Scientist: The target is a bacterial protein-tyrosine-phosphatase: MSQTNHQPIRVLFVCLGNICRSPLAEGVFRKLVDEAGLTAHFEIDSAGTGPWHVGEPADRRMQRTARRHGVDLSGHVARQLGREDLARYDHIYVMDRENLEDVLRLDRDGRFRHKVELFRTFDPEPGDGEVPDPYYGGERGFEEVYQIVERTARRLLEHLVSLYKLKETADLSR

The starting minibinder is: MKEIDKFIEKLEKLKDPTLEEILKLIDEYKDGKDPKFWIAPKGEEFILYVFDFENEETLSKSYPLKPGDEEEIKKKFYYR

Folding the sequences together gives this model.
Amino acid sequence: MSQTNHQPIRVLFVCLGNICRSPLAEGVFRKLVDEAGLTAHFEIDSAGTGPWHVGEPADRRMQRTARRHGVDLSGHVARQLGREDLARYDHIYVMDRENLEDVLRLDRDGRFRHKVELFRTFDPEPGDGEVPDPYYGGERGFEEVYQIVERTARRLLEHLVSLYKLKETADLSR
Amino acid sequence: MKEIDKFIEKLEKLKDPTLEEILKLIDEYKDGKDPKFWIAPKGEEFILYVFDFENEETLSKSYPLKPGDEEEIKKKFYYR
Repeated sequence: MSQTNHQPIRVLFVCLGNICRSPLAEGVFRKLVDEAGLTAHFEIDSAGTGPWHVGEPADRRMQRTARRHGVDLSGHVARQLGREDLARYDHIYVMDRENLEDVLRLDRDGRFRHKVELFRTFDPEPGDGEVPDPYYGGERGFEEVYQIVERTARRLLEHLVSLYKLKETADLSR
Repeated sequence: MKEIDKFIEKLEKLKDPTLEEILKLIDEYKDGKDPKFWIAPKGEEFILYVFDFENEETLSKSYPLKPGDEEEIKKKFYYR
């Protein structure tokens, strides 16, 4: 394991429908990565465990909340999580425990369990460890989800920078 | 016989089922996460989704949305 891997770090965010929580996590994380000058180091996507929004854009209410905070979700198209995603992505972050159960059921052989964890584990104010589903809620619910996701994504980025020693890899002064 | 096929067979025996009857049928699979069930209101209907993780297969059916149904759906399919 002495060889340096120059491949991007593949990060996948997963929720139920892929129109609220996971597209937001993807967009917020991408924005933070870009602001840190680390764009070339990451491949970022999101998916949903359920199929009923496939082909739909991010929820209009989620887009509105994200836009108020400078996050653009307008290019998002919802998709369903598949077994190939479990193999492709290095880190899979799920929004709640039902999402976790669904992903682990898809991984019947248990080969990829080590890649999957609750996203909100990285939140310094973790609550019950889950990102609430705002879909049936009001505007306050979308803002609450944004705040949880932004806080969590910052700590996730710090974690991955440390884990992969990205400063050393991205230091072009040499 | 796949579990999704067993569920569909039972569902088809219900004639014009109410939300309550569909939820009772789903309760027979209360520990089963495969197939997985989701119900969402859409306009004057609700849509039942049934998906099978083992075969990556999805089925959906629409039913009339009756008074009280949307509130009951929110209780069952909201998280937190």

Colleague: All structures and binding effects discussed here are predicted by computation, not measured.

Scientist: What happens with histidine in place of Lys36 and tyrosine in place of Ala40, both in the binder's first strand?

Colleague: That design ranks far worse than the start. Lys36 forms salt bridges with the target's Glu98 and Asp102, while Ala40 has no consistent partner. The mutant cannot be placed reliably. A shorter, mostly neutral histidine probably serves those acids poorly, but either mutation could be responsible.

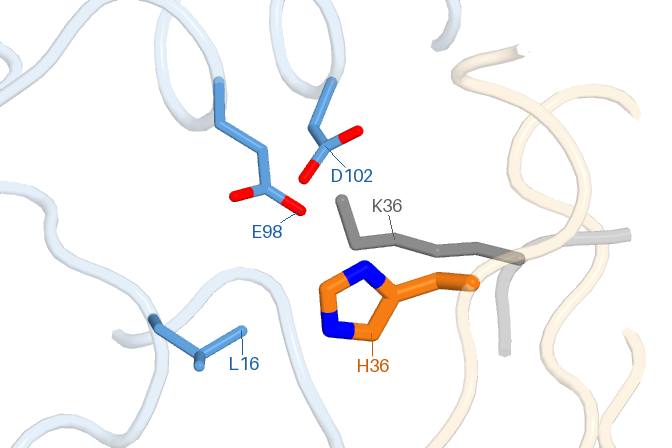
Histidine (orange) in place of binder Lys36 (gray), with target Leu16, Glu98 and Asp102 in blue. Dashes in these pictures mark polar contacts in a single prediction; only those that persist from model to model count as bonds in the text.

Scientist: And valine in place of Tyr78, in a binder loop?

Colleague: It is predicted to be neutral, so the starting design remains the incumbent. Both side chains rest against the target's Tyr136, suggesting that this contact does not require an aromatic ring.

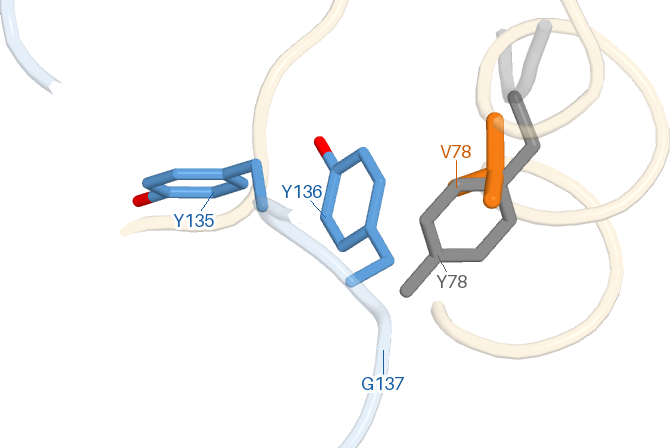
Valine in place of binder Tyr78, with target Tyr135, Tyr136 and Gly137.

Scientist: What about alanine in place of Gly32 and proline in place of Tyr79, also in binder loops?

Colleague: The pair comes out ahead in the prediction and becomes the incumbent. Position 32 has no regular contact before or after, proline gives up tyrosine's faint touch on the target's Leu16 and Asp133, and binder Glu54 loses its salt bridge to target Arg108. These contacts don't explain the gain, though both mutations might stiffen their loops.

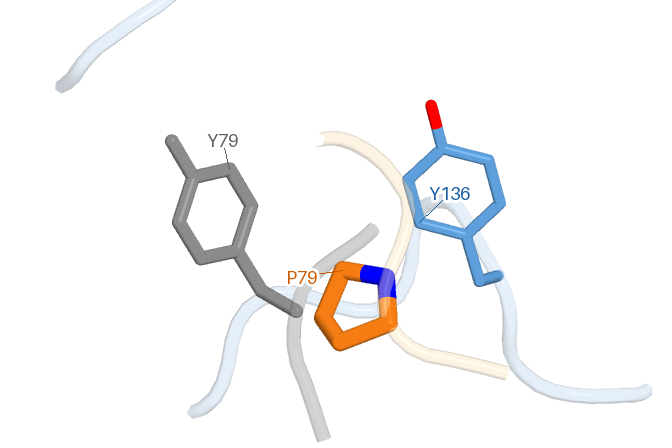
Proline in place of binder Tyr79, with the two binders superposed beside target Tyr136.

Scientist: How does tyrosine in place of Glu54 fare, in the loop after the binder's second strand?

Colleague: It makes a much poorer predicted binder. Glu54 lies against the target's Arg108 and forms a backbone hydrogen bond to its Arg83. No dependable complex emerges with tyrosine, whose bulky, uncharged ring may fit badly between those arginines.

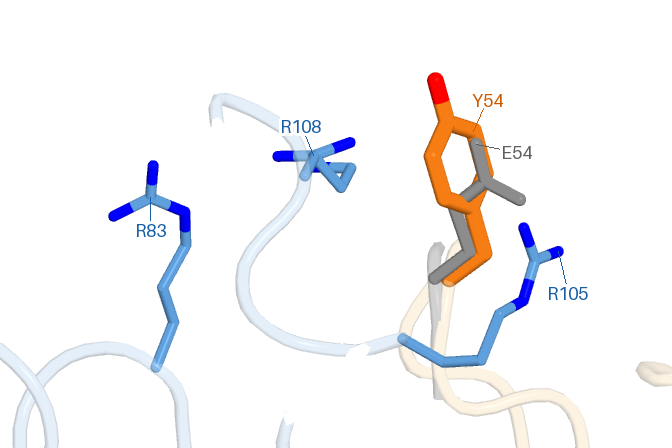
Tyrosine in place of binder Glu54, with target Arg83, Arg105 and Arg108.

Scientist: Suppose the binder has leucine in place of Phe51 in strand two, and histidine in place of Glu56 in strand three.

Colleague: It comes out far behind in the prediction, with its position on the target uncertain. In the incumbent, Phe51 covers the target's Pro51 and Trp52. Glu56 touches target Leu106 and holds target Arg83 through both a salt bridge and a hydrogen bond to that residue's backbone. Losing the charge pair is a plausible cause, but the mutations aren't separated.

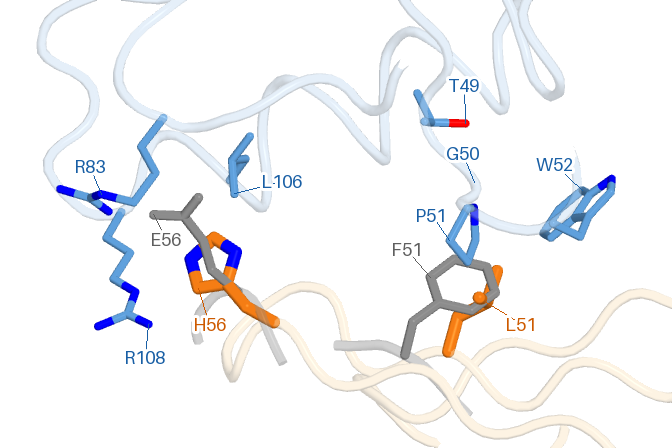
Histidine in place of binder Glu56 and leucine in place of Phe51, with target Pro51, Trp52, Arg83 and Leu106.

Scientist: What does tryptophan in place of Tyr49 do in the binder's second strand?

Colleague: On this incumbent, it is predicted to be strongly deleterious. Tyr49 sits against the target's Pro51 and Trp52. The larger ring may be hard to accommodate in this setting, but the modelled complex is too uncertain to show why.

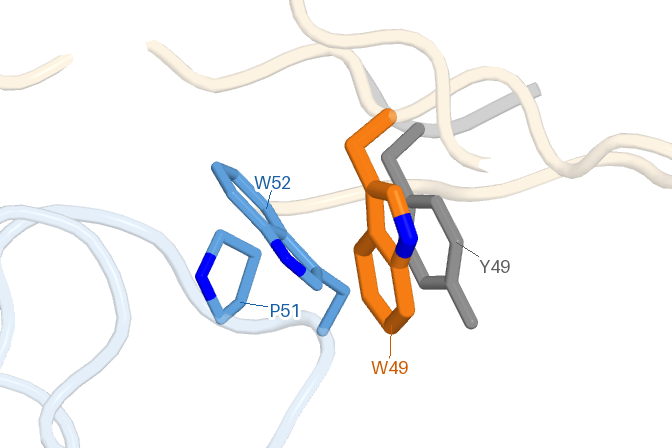
Tryptophan in place of binder Tyr49, with target Pro51 and Trp52.

Scientist: In the binder's loops, what about arginine in place of Lys33, tryptophan in place of Asp34 and glutamine in place of Phe53?

Colleague: Together they rank far worse. All three original residues meet the target's Arg105, Asp34 only lightly. Lys33 also pairs with target Glu101, and Phe53 leans on target Asp102. The mutant has no trustworthy placement. Glutamine may lack the flat surface this patch suits, although the other mutations could matter as much.

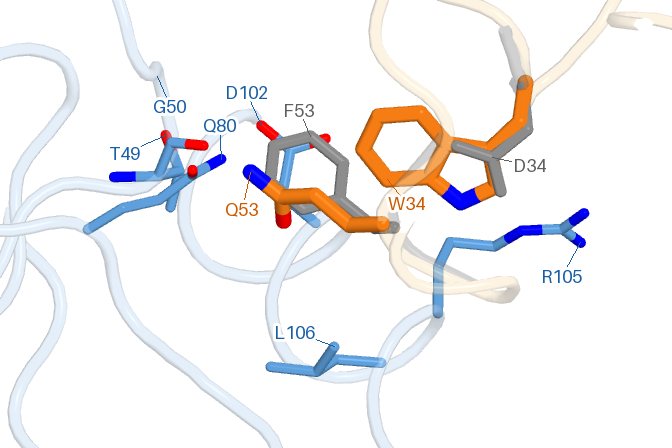
Glutamine in place of binder Phe53 and tryptophan in place of Asp34, overlaid on the earlier pose with target Asp102, Arg105 and Leu106.

Scientist: And valine in place of Ala40, in the binder's first strand?

Colleague: That is a better predicted binder, and it takes over as the incumbent. Alanine makes no lasting contact, whereas valine reaches the target's Trp52. Its branched, nonpolar side chain suits a strand and probably helps bury the indole ring.

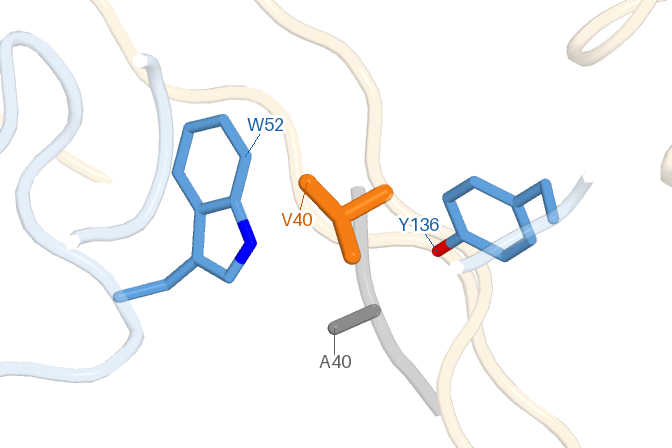
Valine in place of binder Ala40, with target Trp52 and Tyr136.

Scientist: What if the binder then takes threonine in place of Val40, arginine in place of neighbouring Pro41, and leucine in place of Phe53?

Colleague: The design falls far behind in the prediction and has no well-defined binding position. The mutations affect Val40's contact with target Trp52, Pro41's slight brush with target Tyr136, and Phe53's seat on target Asp102, Arg105 and Leu106. Threonine adds polarity and leucine removes a ring, but neither can be singled out from the three.

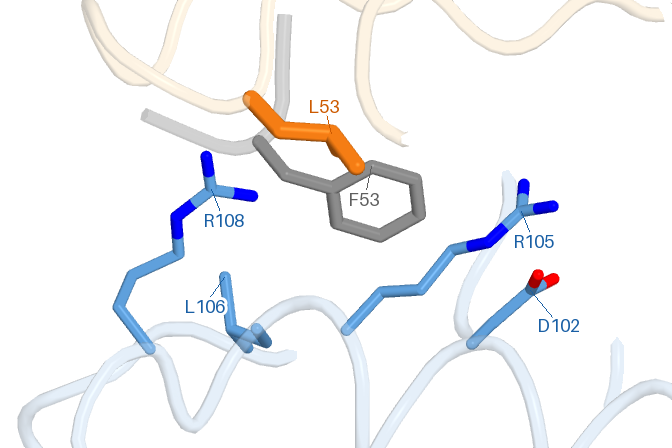
Leucine in place of binder Phe53, overlaid on the earlier pose with target Asp102, Arg105 and Leu106.

Scientist: How about a binder with phenylalanine in place of Ala32, arginine in place of Phe51 and tyrosine in place of Glu56?

Colleague: It ranks much worse, and its new contacts cannot be trusted. In the incumbent, Ala32 only grazes target Arg105, as Phe51 does target Gln80, while Glu56 grips target Arg83. Removing an acid and adding a positive charge near that arginine could be unfavorable, though the individual effects are unknown.

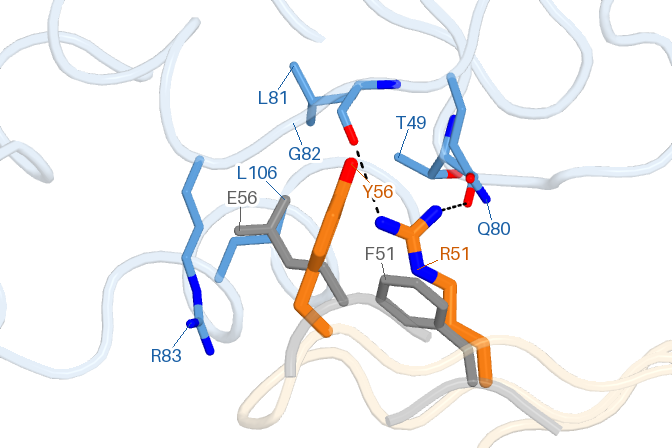
Tyrosine in place of binder Glu56 and arginine in place of Phe51, with target Gln80, Arg83 and Leu106.

Scientist: What comes of asparagine in place of Trp38 in the binder's first strand, with lysine in place of Glu72 in its third helix?

Colleague: The combination is predicted to be highly deleterious, leaving no credible arrangement of the complex. Trp38 spreads across the target's Leu16, Thr49, Gly50, Pro51 and Trp52, a surface that small, polar asparagine could hardly cover. Glu72 has no stable target contact, so losing the tryptophan is the likelier cause, though unproven.

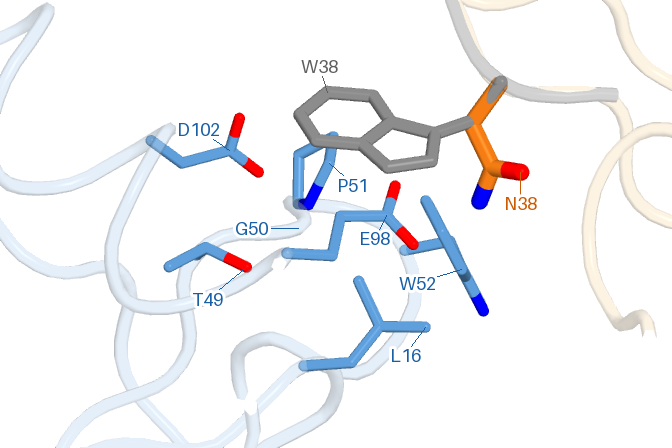
Asparagine in place of binder Trp38, overlaid on the earlier pose with target Leu16, Thr49, Gly50, Pro51 and Trp52.

Scientist: And isoleucine in place of Lys33 with tyrosine in place of Phe53, in the binder's loops?

Colleague: That is a far poorer predicted binder. Isoleucine drops Lys33's marginal contact with target Arg105. Tyrosine keeps phenylalanine's contacts and adds a hydrogen bond to target Asp102, but binder Glu54 loses its backbone hydrogen bond to target Arg83. The hydroxyl may shift the loop, although these modest changes don't clearly account for so large a drop.

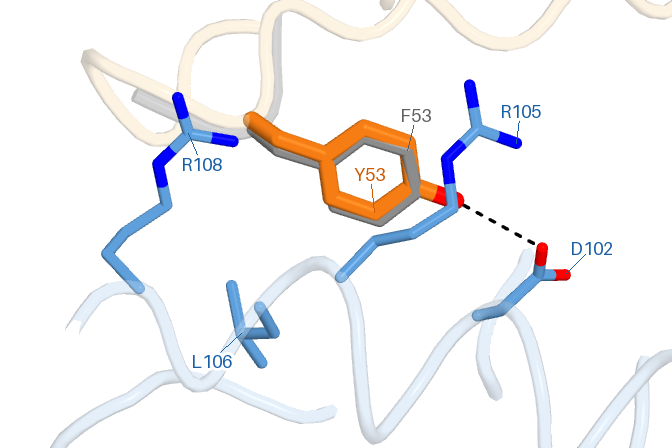
Tyrosine in place of binder Phe53, with target Asp102, Arg105 and Leu106.

Scientist: What about tyrosine in place of Lys36 as the binder's only mutation?

Colleague: It comes out well behind in the prediction, by a large margin, and cannot be positioned with confidence. Lys36 bridges to the target's Glu98 and Asp102 despite the like charge of target Arg105 nearby. Tyrosine cannot form those salt bridges, which suggests that a flexible, positive side chain matters here.

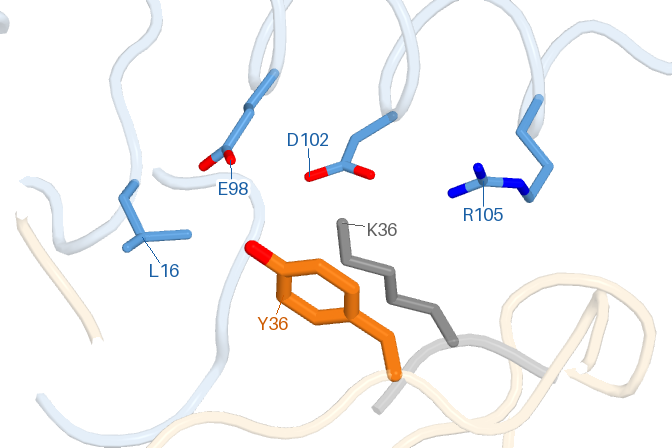
Tyrosine in place of binder Lys36, with target Glu98, Asp102 and Arg105.

Scientist: How does the binder do with phenylalanine in place of Tyr29, tryptophan in place of Tyr49 and threonine in place of Asn55?

Colleague: It ranks better, and all three mutations pass into the incumbent. Position 29, in the second helix, and position 55, in a loop, have no persistent target contact either way. Trp49 meets the target's Pro51 and Trp52 as tyrosine does, while binder Trp38 loses touch with target Thr49. Tryptophan at 49 ranks far worse in the earlier design, so its effect seems to depend on context, perhaps Val40, Phe29 or Thr55. The contacts leave the gain unexplained.

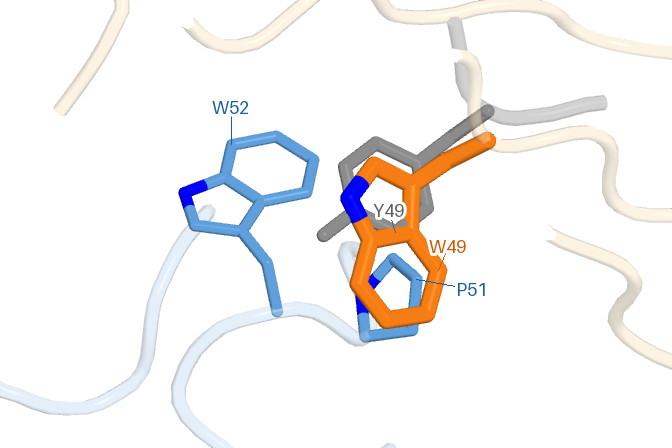
Tryptophan in place of binder Tyr49, beside target Pro51 and Trp52.

Scientist: What happens with threonine in place of Glu54 in the binder's loop?

Colleague: It is predicted to be deleterious. Threonine keeps the backbone hydrogen bond to target Arg83 and adds a hydrogen bond to target Arg108, and binder Trp38 regains target Thr49. However, binder Pro35 loses its backbone hydrogen bond to target Arg105, and binder Glu56 comes close to the like-charged target Glu84. Those costs, plus the removal of an acid near arginines, may outweigh the gains.

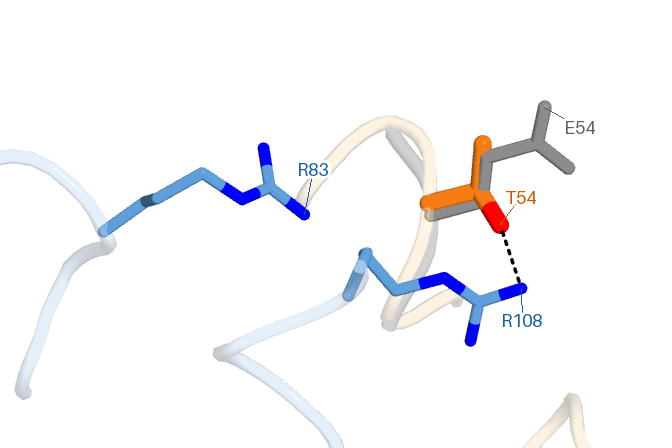
Threonine in place of binder Glu54, with target Arg83 and Arg108.

Scientist: And next door in the binder, aspartate in place of Phe53?

Colleague: That design ranks far worse, with no convincing bound arrangement. An acid might seem suited to the target's Arg105, but Phe53 also lies against its Asp102 and Leu106. Aspartate probably sacrifices that broad packing and may repel Asp102.

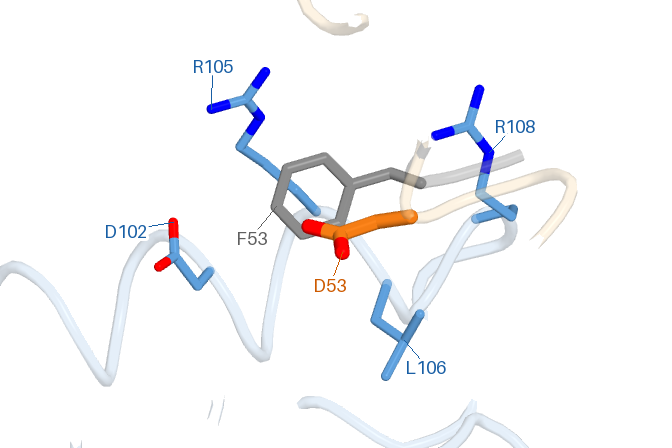
Aspartate in place of binder Phe53, overlaid on the earlier pose with target Asp102, Arg105 and Leu106.

Scientist: What about a binder with isoleucine in place of Asp34 and isoleucine in place of Glu56?

Colleague: It is a much poorer predicted binder. Asp34's salt bridge to target Arg108 disappears. Ile56 still touches target Arg83, but without the salt bridge, the hydrogen bond or the contact with target Leu106. Binder Pro35 and Phe51 also lose their respective links to target Arg105 and Leu106. Nonpolar contact apparently cannot replace the charge pairs, though each mutation's share is unclear.

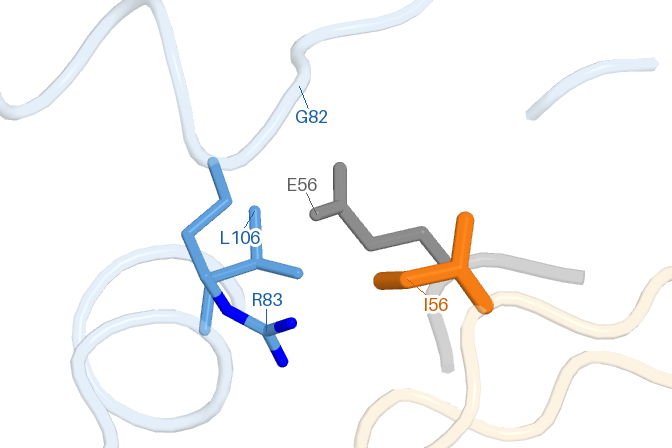
Isoleucine in place of binder Glu56, with target Gly82, Arg83 and Leu106.

Scientist: And alanine in place of Val40, in the binder's first strand?

Colleague: It comes out behind in the prediction, so valine stays. Alanine no longer reaches the target's Trp52, supporting the inference that this nonpolar contact is what valine contributes.

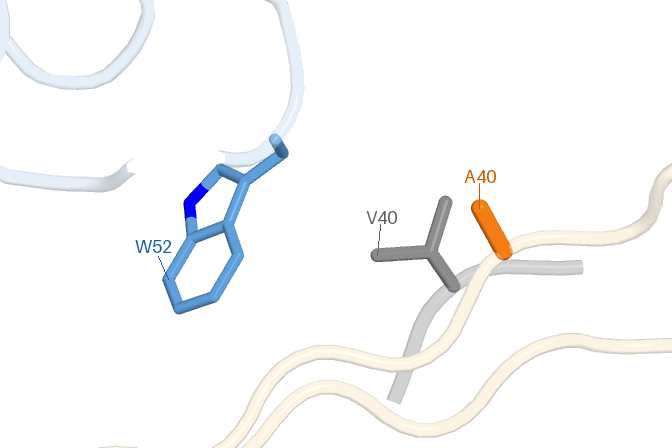
Alanine in place of binder Val40, with target Trp52.

Scientist: Which design is best overall?

Colleague: The incumbent carrying Phe29, Ala32, Val40, Trp49, Thr55 and Pro79. It ranks far better than the start, and its interface is predicted with confidence. Its sequence is: MKEIDKFIEKLEKLKDPTLEEILKLIDEFKDAKDPKFWIVPKGEEFILWVFDFETEETLSKSYPLKPGDEEEIKKKFYPR

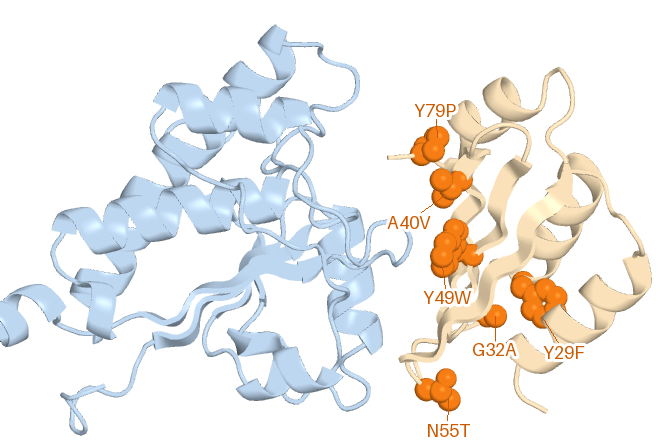
The final complex, with the target pale blue, the binder pale orange and side chains that differ from the start as orange spheres.

Scientist: So what does this target want from a binder?

Colleague: The predictions favor nonpolar cover over the target's Pro51 and Trp52, supplied by binder Trp38, Val40 and an aromatic residue at 49. Valine has the clearest support, while the choice between tyrosine and tryptophan at 49 depends on the rest of the binder. They also favor phenylalanine at binder position 53, against target Asp102, Arg105 and Leu106.

Around that packing, they favor complementary charges: binder Lys36 for target Glu98 and Asp102, binder Glu56 for target Arg83, and acids at binder positions 34 and 54 near the target's arginines. The evidence for positions 34, 38 and 56 comes only from combined mutations. The predictions argue against trading these charges for neutral side chains, shrinking Trp38 or Val40, or replacing Phe53, even when the replacement offers an extra hydrogen bond.